Refining a nanobody against fructose-6-phosphate aldolase

The target, fructose-6-phosphate aldolase from Bacteroidia, or possibly one domain of it: MYLLKVKGTSNLPDFVQLRDENMKLLAYFTPGNAEKSLVTYGFKRSKRKKLMKEIPSLDYGILTKIQTR

The starting nanobody: QVQLVESGGGVVQPGRSLRLSCAASGSIFSINDMGWYRQAPGKQRELVASIIIVGGITNYADSVKGRFTISRDNSKNTMYLQMNSLKPEDTAVYYCYATVLLSLRGPPGIFEDYWGQGTQVTVSS

This is the structural model for those sequences.
């Protein structure tokens, strides 16, 4: 799986896209909704904690590979 | 609603080139992804190439890397697939697709996929 961080505009927040190995969009969420969304998508607690720490430091517009749930 | 119209398919000999076009119309301001799938007779539909509009990120199936190039003209909402060094195994119906994020409802949002009607590509001696 991949995360793609998208830079927000003046009136819209940043958001993160979750994509499969074929770049198909699976989900998207804001950083502020990340934990709730990761629970909804079935990520375990240890994975969620790791991802929550990584999301703020993601580079905009760069695919970041992540371990599956 | 988004409407997609493909063009550029046809019958060509192995080793030749074709360029497919996909013109998008309707509610086009929120298109997030565009790309091409193909389906050969008796096979499942497979990804050929895609572009994520945000960041301009392209992706290709291994079978077409180095031979096919996806591109987009943002001013015309038209996507192209340049297909070089065509092989008989590239014979399929090629479908344009687009993914639209419904960001107006806030994140996490709902997204929709739109499909064209398909264009036949036949590579035969």
């Amino acid at each position: 799986m991949y995360l793609l961080k998208v830079k927000g505009t003046s009136n819209l927040p940043d958001f993160v896209q979750l994509r499969d190995e074929n770049m198909k969009l699976l989900a998207y969420f804001t950083p502020g909704n990340a934990e709730k969304s990761l629970v909804t998508y079935g990520f375990k607690r240890s994975k969620r904690k790791k991802l929550m720490k990584e999301i703020p430091s993601l580079d905009y517009g760069i695919l970041t590979k992540i371990q599956t749930r | 609603q988004v409407q997609l119209v493909e063009s550029g398919g046809g019958v060509v000999q192995p080793g030749r080139s074709l360029r497919l076009s996909c013109a998008a119309s309707g509610s086009i301001f929120s298109i997030n992804d565009m790309g091409w799938y193909r389906q050969a007779p008796g096979k499942q539909r497979e990804l050929v190439a895609s572009i994520i509009i945000v960041g301009g990120i392209t992706n290709y199936a291994d079978s077409v890397k180095g031979r096919f190039t996806i591109s987009r003209d943002n001013s015309k909402n038209t996507m192209y697939l340049q297909m070089n060094s065509l092989k008989p195994e590239d014979t399929a119906v090629y479908y344009c697709y687009a993914t639209v994020l419904l960001s107006l409802r806030g994140p996490p949002g709902i997204f929709e996929d739109y499909w064209g009607q398909g264009t036949q590509v036949t590579v035969s001696s």

The site consists largely of target strands and loops. In CDR1, binder N32 hydrogen-bonds to target Q17, and binder D33 forms a salt bridge with target R19. CDR2 covers target L4, V6, M23 and L63, while CDR3 meets target F15, L25, L26 and Y28. Numbering runs sequentially along each chain and follows no antibody scheme.

Every structure and binding effect here is a computational prediction, not a measurement. Each mutant is compared with the parent sequence, meaning the best design so far.

1. Problem: Does the S103N, P107V, F111H mutant outperform the starting sequence at binding? Solution: Yes, it is predicted to, and it becomes the parent sequence. Binder S103 only grazes target Y28, whereas N103 hydrogen-bonds to it through both side chain and backbone. Binder V107 rests against target N33, K36 and S37, where proline merely brushes N33. Binder H111 keeps phenylalanine's contacts with target L25 and L26 and adds a hydrogen bond to the L25 backbone. Any of these could contribute.

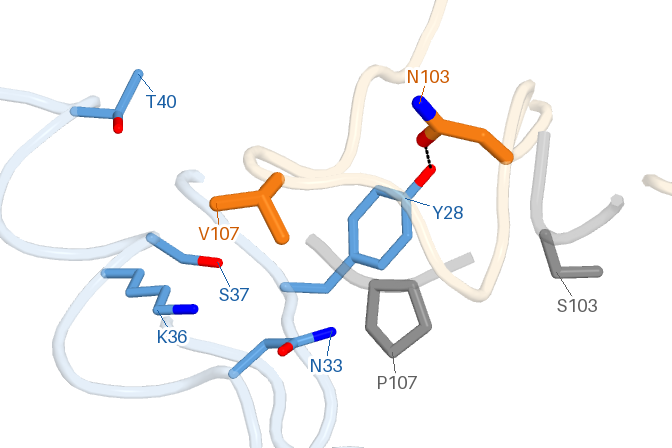
P107V and S103N near target Y28, N33, K36 and S37, with the old binder overlaid on the new pose, old side chains gray, new ones orange and target residues blue. These views use one predicted model apiece and draw its polar contacts as dashes; the discussion ignores those that don't recur across predictions.

2. Problem: What are I52V and L101Y likely to do to binding? Solution: Likely diminish it greatly. Binder I52 lies against target L4, R19 and L63, and binder L101 against target F15 and Y28. The mutant cannot be placed reliably, so we can only infer that valine falls short or tyrosine is too bulky.

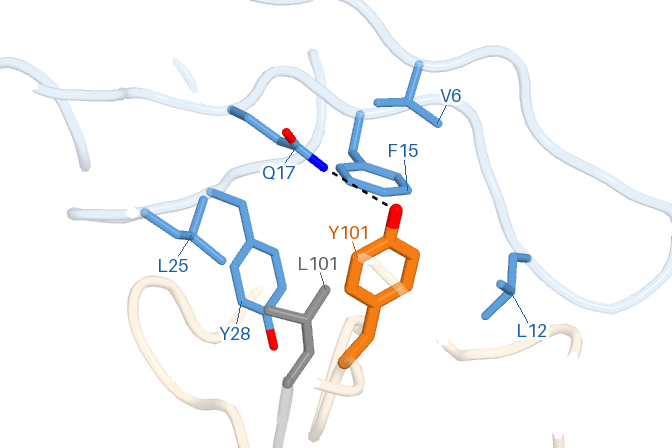
L101Y near target F15, Q17, L25 and Y28.

3. Problem: Are Y97R and T99E likely to be harmful to binding? Solution: Yes, likely very harmful. In the parent sequence, Y97 skims target K24 and T99 touches target L25. No dependable binding arrangement emerges for the mutant. Arginine might repel the target lysine, and glutamate might be costly to bury beside leucine.

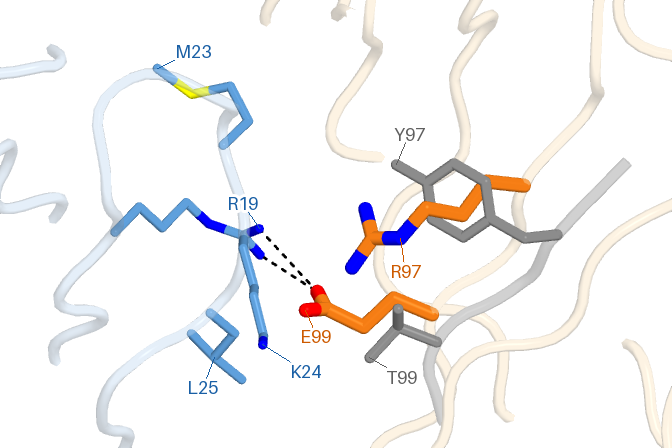
T99E and Y97R near target K24 and L25.

4. Problem: At best estimate, do D33E, V107E, I110M and H111L strengthen, weaken or preserve binding? Solution: They weaken it sharply, by this estimate. The mutant's placement is uncertain, but much is at stake: binder D33 pairs with target R19, binder V107 meets target N33, K36 and S37, and the backbone of binder I110 bonds to target Y28. Leucine also cannot reproduce the side-chain hydrogen bond from binder H111 to target L25.

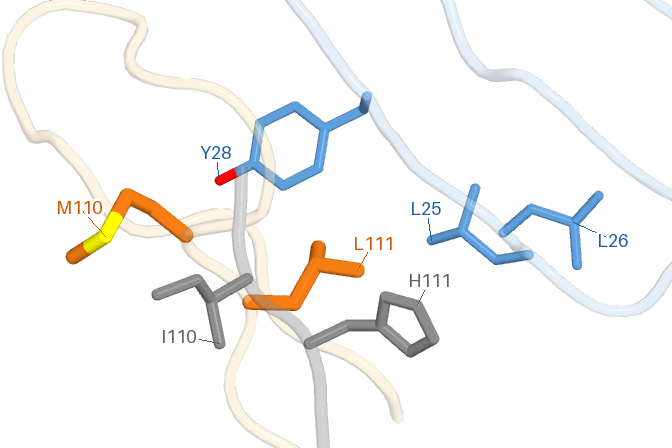
H111L and I110M near target L25, L26 and Y28.

5. Problem: L101F with D113N: good idea or bad idea for binding? Solution: Bad idea; predicted binding drops steeply. Phenylalanine at binder 101 keeps target Y28 but trades F15 for Q17 and L25. Binder D113 forms a salt bridge with target K24, while neutral asparagine finds no lasting contact. The lost charge pair, the shifted packing or both may be responsible.

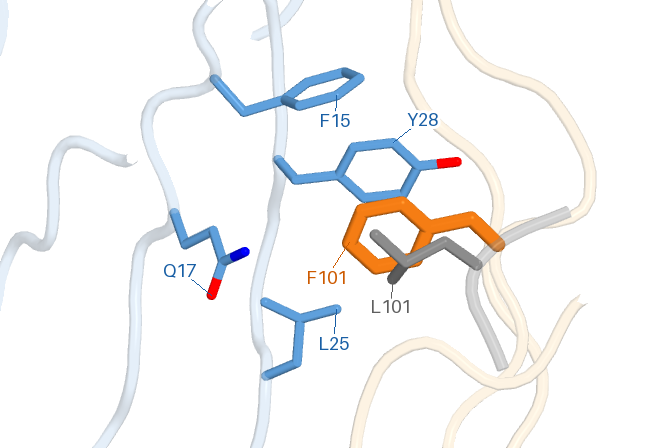
L101F near target F15, Q17, L25 and Y28.

6. Problem: Is the L101P, N103S, R105G, V107P mutant a better binder than the parent sequence? Solution: No, it is predicted to be far poorer, and its position on the target is unresolved. It reverses two substitutions from mutant 1 and removes binder R105, which touches target P13 and bonds to the backbone of target N11. Proline also replaces the leucine facing target F15 and Y28, possibly distorting CDR3.

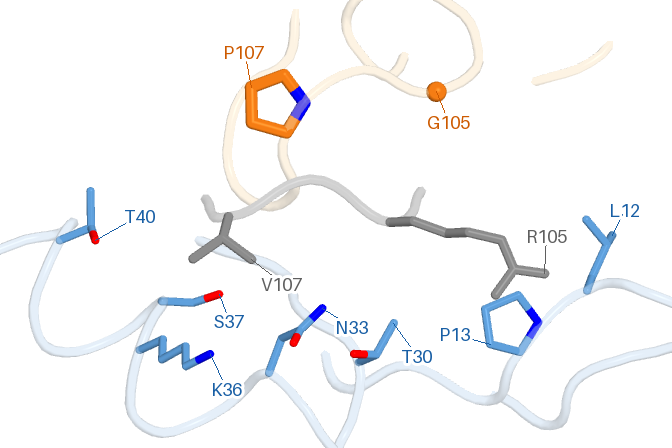
R105G and V107P, overlaid on the parent's pose, near target P13, N33, K36 and S37.

7. Problem: Does the D33E, L102I, V107I, G109Q mutant outperform the parent sequence? Solution: No, it is predicted to underperform. Binder E33 preserves the salt bridge with target R19, but binder I107 loses target S37. Around target Y28, binder 102 gives up its backbone hydrogen bond and binder N103 its side-chain bond. Binder Q109 still bonds to target Y28, though without glycine's backbone-to-backbone pairing. Disturbing this network plausibly explains the decline.

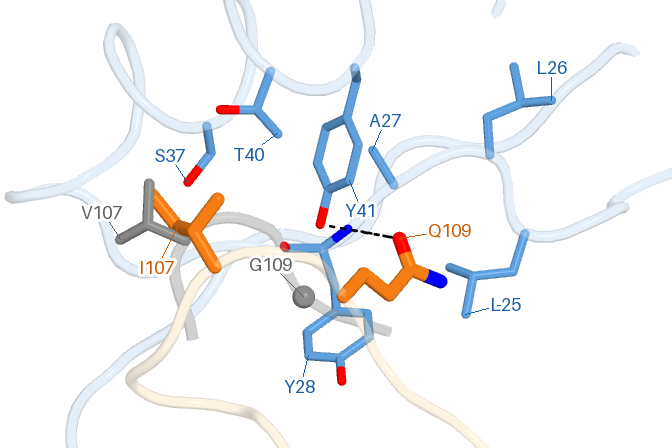
G109Q and V107I near target Y28, S37, T40 and Y41.

8. Problem: What are I57T, N59R, T99S and D113N likely to do to binding? Solution: Likely diminish it. The smaller binder T57 keeps target L63 but loses L4, and binder S99 hardly reaches target L25. Binder R59 stays against target M23 without asparagine's bond to the target N22 backbone. Binder N113 again forfeits the salt bridge with target K24. These losses may add up.

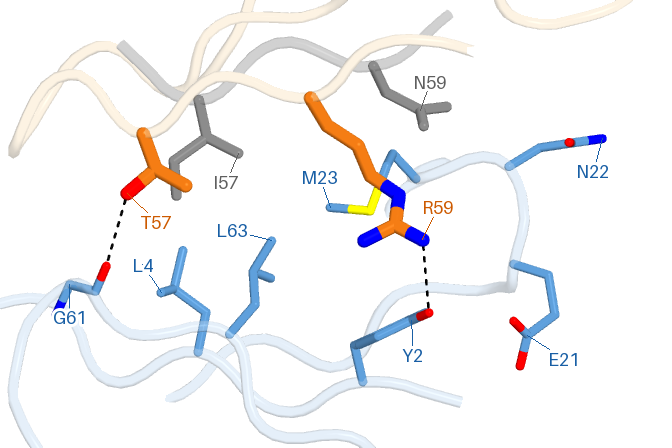
N59R and I57T near target L4, N22, M23 and L63.

9. Problem: Are T99I, R105G, G106F and H111F likely to be harmful to binding? Solution: Yes, likely severely so. In the parent sequence, T99 and H111 both contact target L25, R105 reaches target N11 and P13, and G106 grazes target S37. The mutant removes the hydrogen-bonding side chains at binder 105 and 111, but without a trustworthy modelled complex the cause stays open.

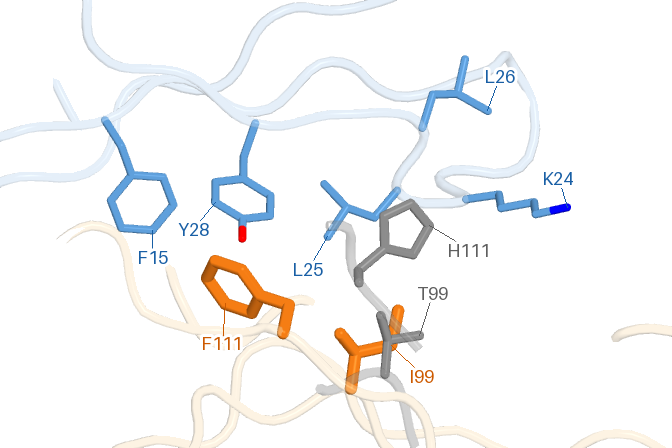
H111F and T99I near target K24, L25, L26 and Y28.

10. Problem: Would you expect T99I and I110G to strengthen, weaken or preserve binding? Solution: Weaken it greatly, by this estimate. Isoleucine at binder 99 loses threonine's contact with target L25 despite being more hydrophobic. Binder G110 retains the backbone bond to target Y28, but hydrogen bonds from binder N103 and G109 to that tyrosine disappear, as does the G109 bond to target Y41. Glycine's flexibility may loosen the loop.

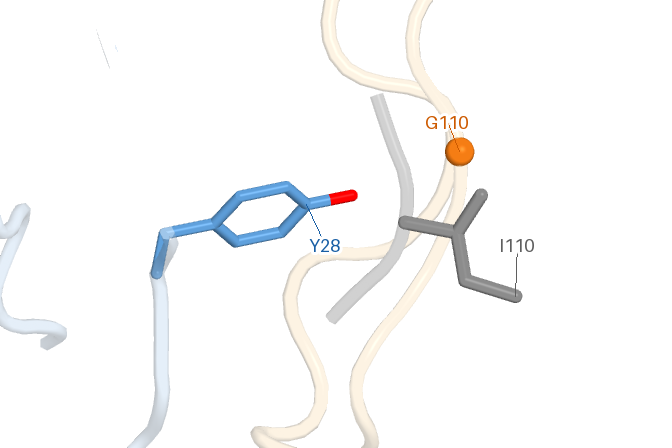
I110G beside target Y28.

11. Problem: N32Y, N59F, N103A and D113L: good idea or bad idea for binding? Solution: Bad idea; computed binding falls a long way, and no clear pose emerges. Each substitution replaces a polar partner of the target, for Q17, the N22 backbone, Y28 and K24 respectively. Giving these up together is probably too costly.

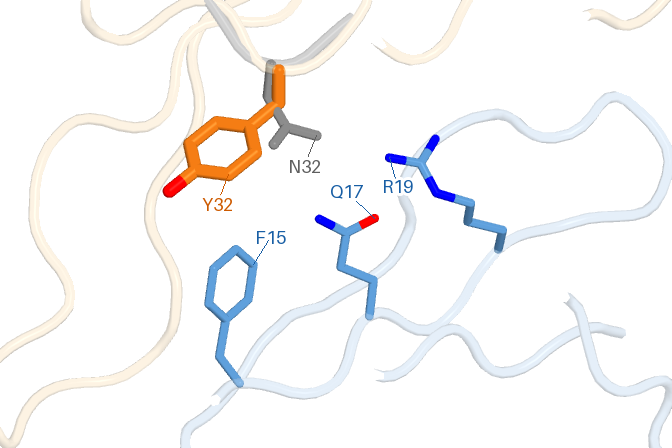
N32Y, overlaid on the parent's pose, near target F15, Q17 and R19.

12. Problem: Is the S30G, N32E, V54T, G106F mutant a better binder than the parent sequence? Solution: Yes, it is predicted to be better, and all four substitutions carry forward. Binder E32 keeps the hydrogen bond to target Q17 and also lays its longer side chain against it. Binder T54 touches target L4 as well as V6. Neither G30 nor F106 of the binder holds a steady contact, and some packing is lost elsewhere, including binder I52 against target L4. Positions 32 and 54 offer the visible explanation, though neither is tested alone.

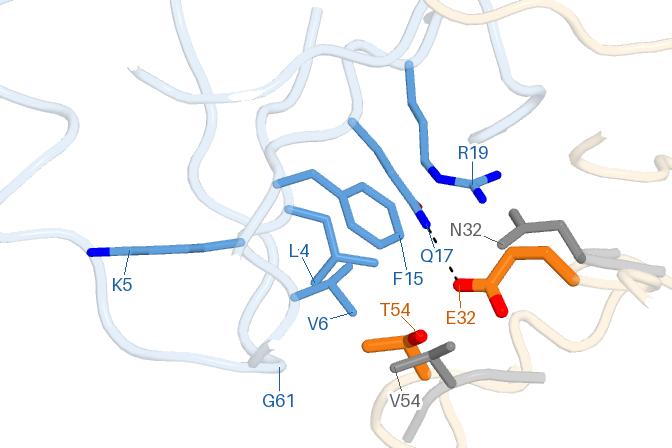
V54T and N32E near target L4, V6, Q17 and R19.

13. Problem: Does the T54S, I57L mutant outperform the new parent sequence? Solution: No, they are predicted to perform alike, so the parent sequence stays. Binder S54 keeps target V6 but loses L4, while binder L57 covers target L4 and L63 just as isoleucine does. This patch seems to tolerate conservative changes, although new contacts from binder V107 and P108 to target S37 might mask a cost.

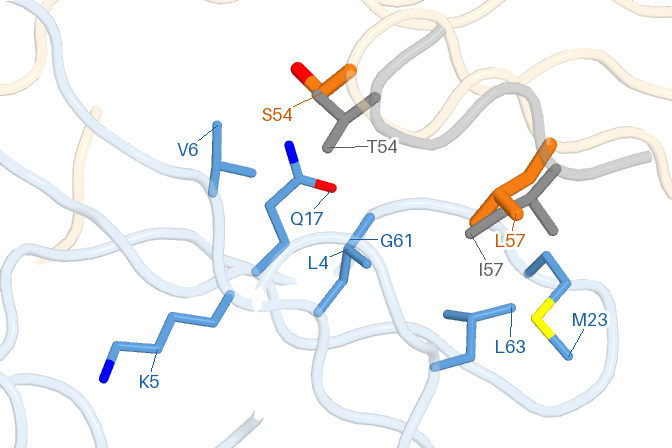
I57L and T54S near target L4, V6 and L63.

14. Problem: What are G55D and L104F likely to do to binding? Solution: Likely diminish it. Binder L104 nestles among target P13, F15, Y28, F29 and T30, whereas phenylalanine reaches only F15 and Y28, suggesting that a flat ring fits less well. Binder D55, like glycine, makes only glancing contact. A new salt bridge between binder E32 and target R19 does not rescue the mutant.

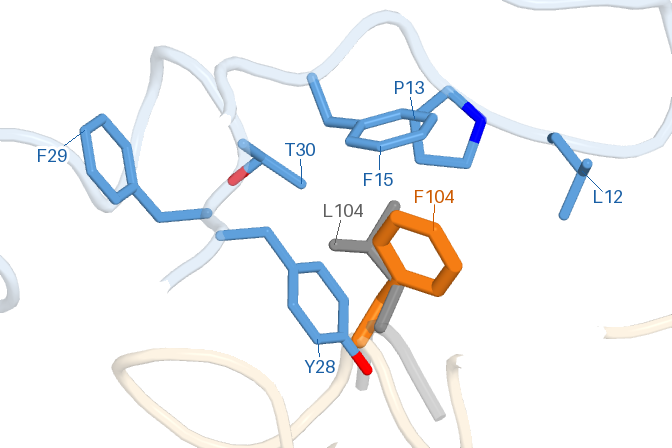
L104F near target P13, F15, Y28, F29 and T30.

15. Problem: Are D33S, S50Y, I110L and D113Y likely to be harmful to binding? Solution: Yes, likely very harmful, and the mutant has no convincing placement. It removes the binder aspartates that pair with target R19 and K24, a plausible cause. Tyrosine might also crowd target N22, which binder S50 just brushes, and leucine at binder 110 might shift the backbone that bonds to target Y28.

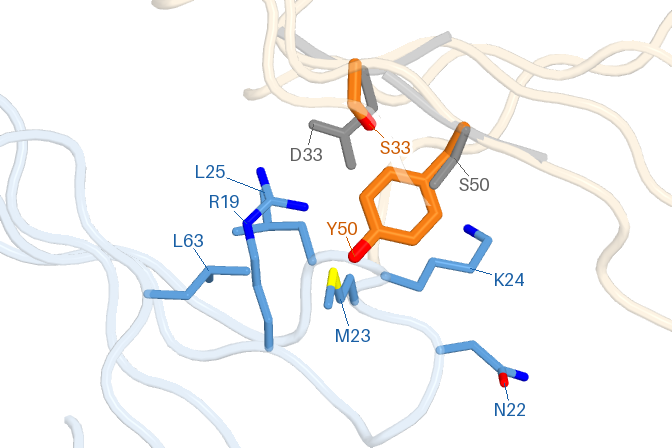
D33S and S50Y, overlaid on the parent's pose, near target R19, N22 and M23.

16. Problem: At best estimate, do N59L and Y97E strengthen, weaken or preserve binding? Solution: They strengthen it, by this estimate, and the mutant becomes the parent sequence. Binder Y97 simply leans on target K24, whereas E97 forms a salt bridge with it. Binder L59 keeps asparagine's contact with target M23, using a nonpolar side chain suited to methionine. Binder P108 also gains target A27 and S37. Either substitution, or both, may drive the gain.

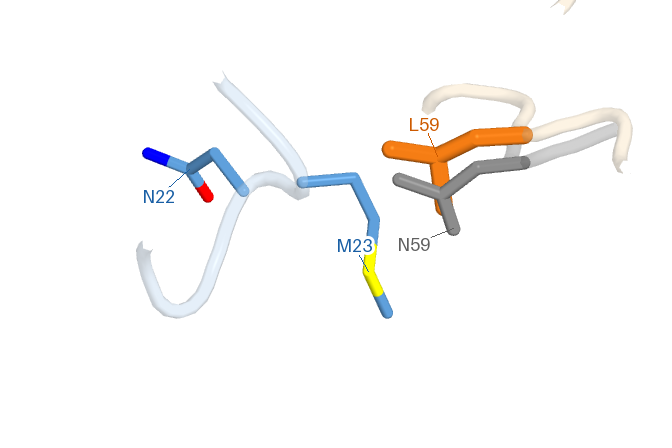
N59L near target N22 and M23.

17. Problem: G30R, L59N, E97Y and H111F: good idea or bad idea for binding? Solution: Bad idea; modelled binding drops. Reversing mutant 16 restores a bond from binder 59 to the target N22 backbone but sacrifices the salt bridge from binder 97 to target K24. Binder R30, like glycine, finds no steady partner. Binder F111 spreads beyond target L25 to L26, A27, Y28 and Y41, yet binder L101 loses target F15 and binder L102 its bond to target Y28. Broader contact at one position need not improve the whole interface.

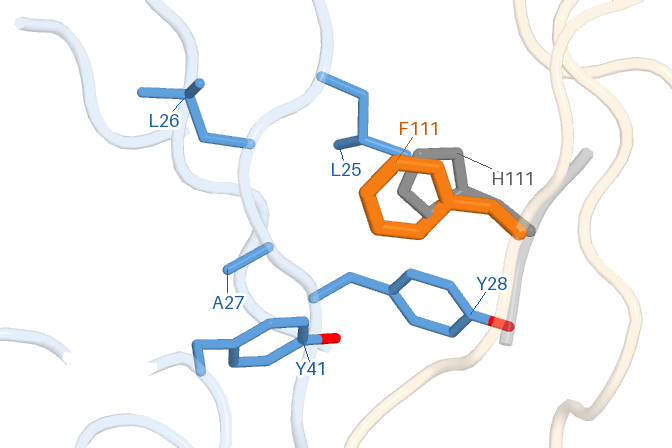
H111F near target L25, L26, A27, Y28 and Y41.

18. Problem: Is the I52Y, T99E, P108I, G109H mutant a better binder than the parent sequence? Solution: No, it is predicted to be far poorer. Binder I52 lies against target R19, binder T99 bonds to target K24 and touches L25, binder P108 meets target A27 and S37, and binder G109 pairs backbones with target Y28. Every replacement is larger, so crowding is plausible, but the mutant's pose is too uncertain to confirm it.

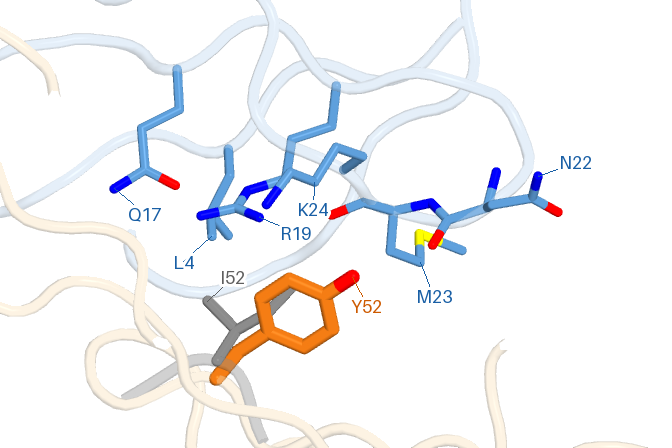
I52Y, overlaid on the parent's pose, near target L4, Q17, R19 and M23.

The best design overall is mutant 16: QVQLVESGGGVVQPGRSLRLSCAASGSIFGIEDMGWYRQAPGKQRELVASIIITGGITLYADSVKGRFTISRDNSKNTMYLQMNSLKPEDTAVYYCEATVLLNLRFVPGIHEDYWGQGTQVTVSS

It carries S30G, N32E, V54T, N59L, Y97E, S103N, G106F, P107V and F111H. It is predicted to bind far better than the start, with moderate confidence in the modelled interface.

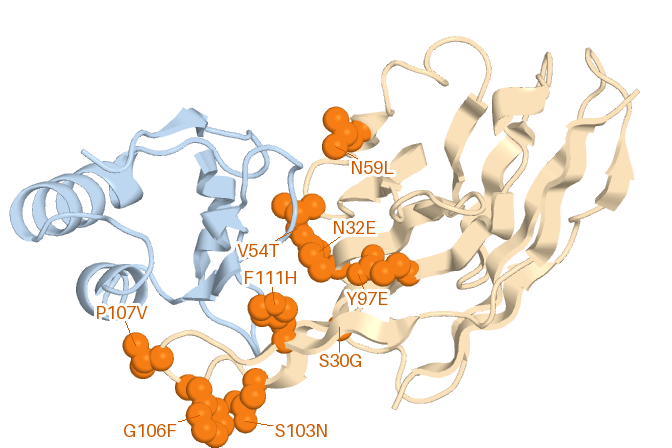
The whole final complex, with the target pale blue, the binder pale orange and side chains that differ from the start as orange spheres.

Because substitutions always come in groups, lessons about single positions remain inferences. The predictions favor acidic binder residues facing the target's basic ones: D33 for target R19, and E97 and D113 for target K24. They also favor binder E32 beside target Q17, and the small, polar binder T99 beside target K24 and L25.

For packing, they favor medium-sized aliphatic side chains: binder L101 and L104 against target F15 and Y28, I52 against target R19, isoleucine or leucine at 57 against target L4 and L63, L59 against target M23, and V107 against target N33. A small residue at binder 54 suits target V6, and binder H111 suits target L25. Target Y28 appears to anchor CDR3 through backbone hydrogen bonds from binder L102, N103, G109 and I110, so the loop's shape is worth preserving.

The predictions argue against neutralizing binder D33 or D113, replacing T99 or I110, enlarging G109, or putting aromatic rings in place of L101 or L104.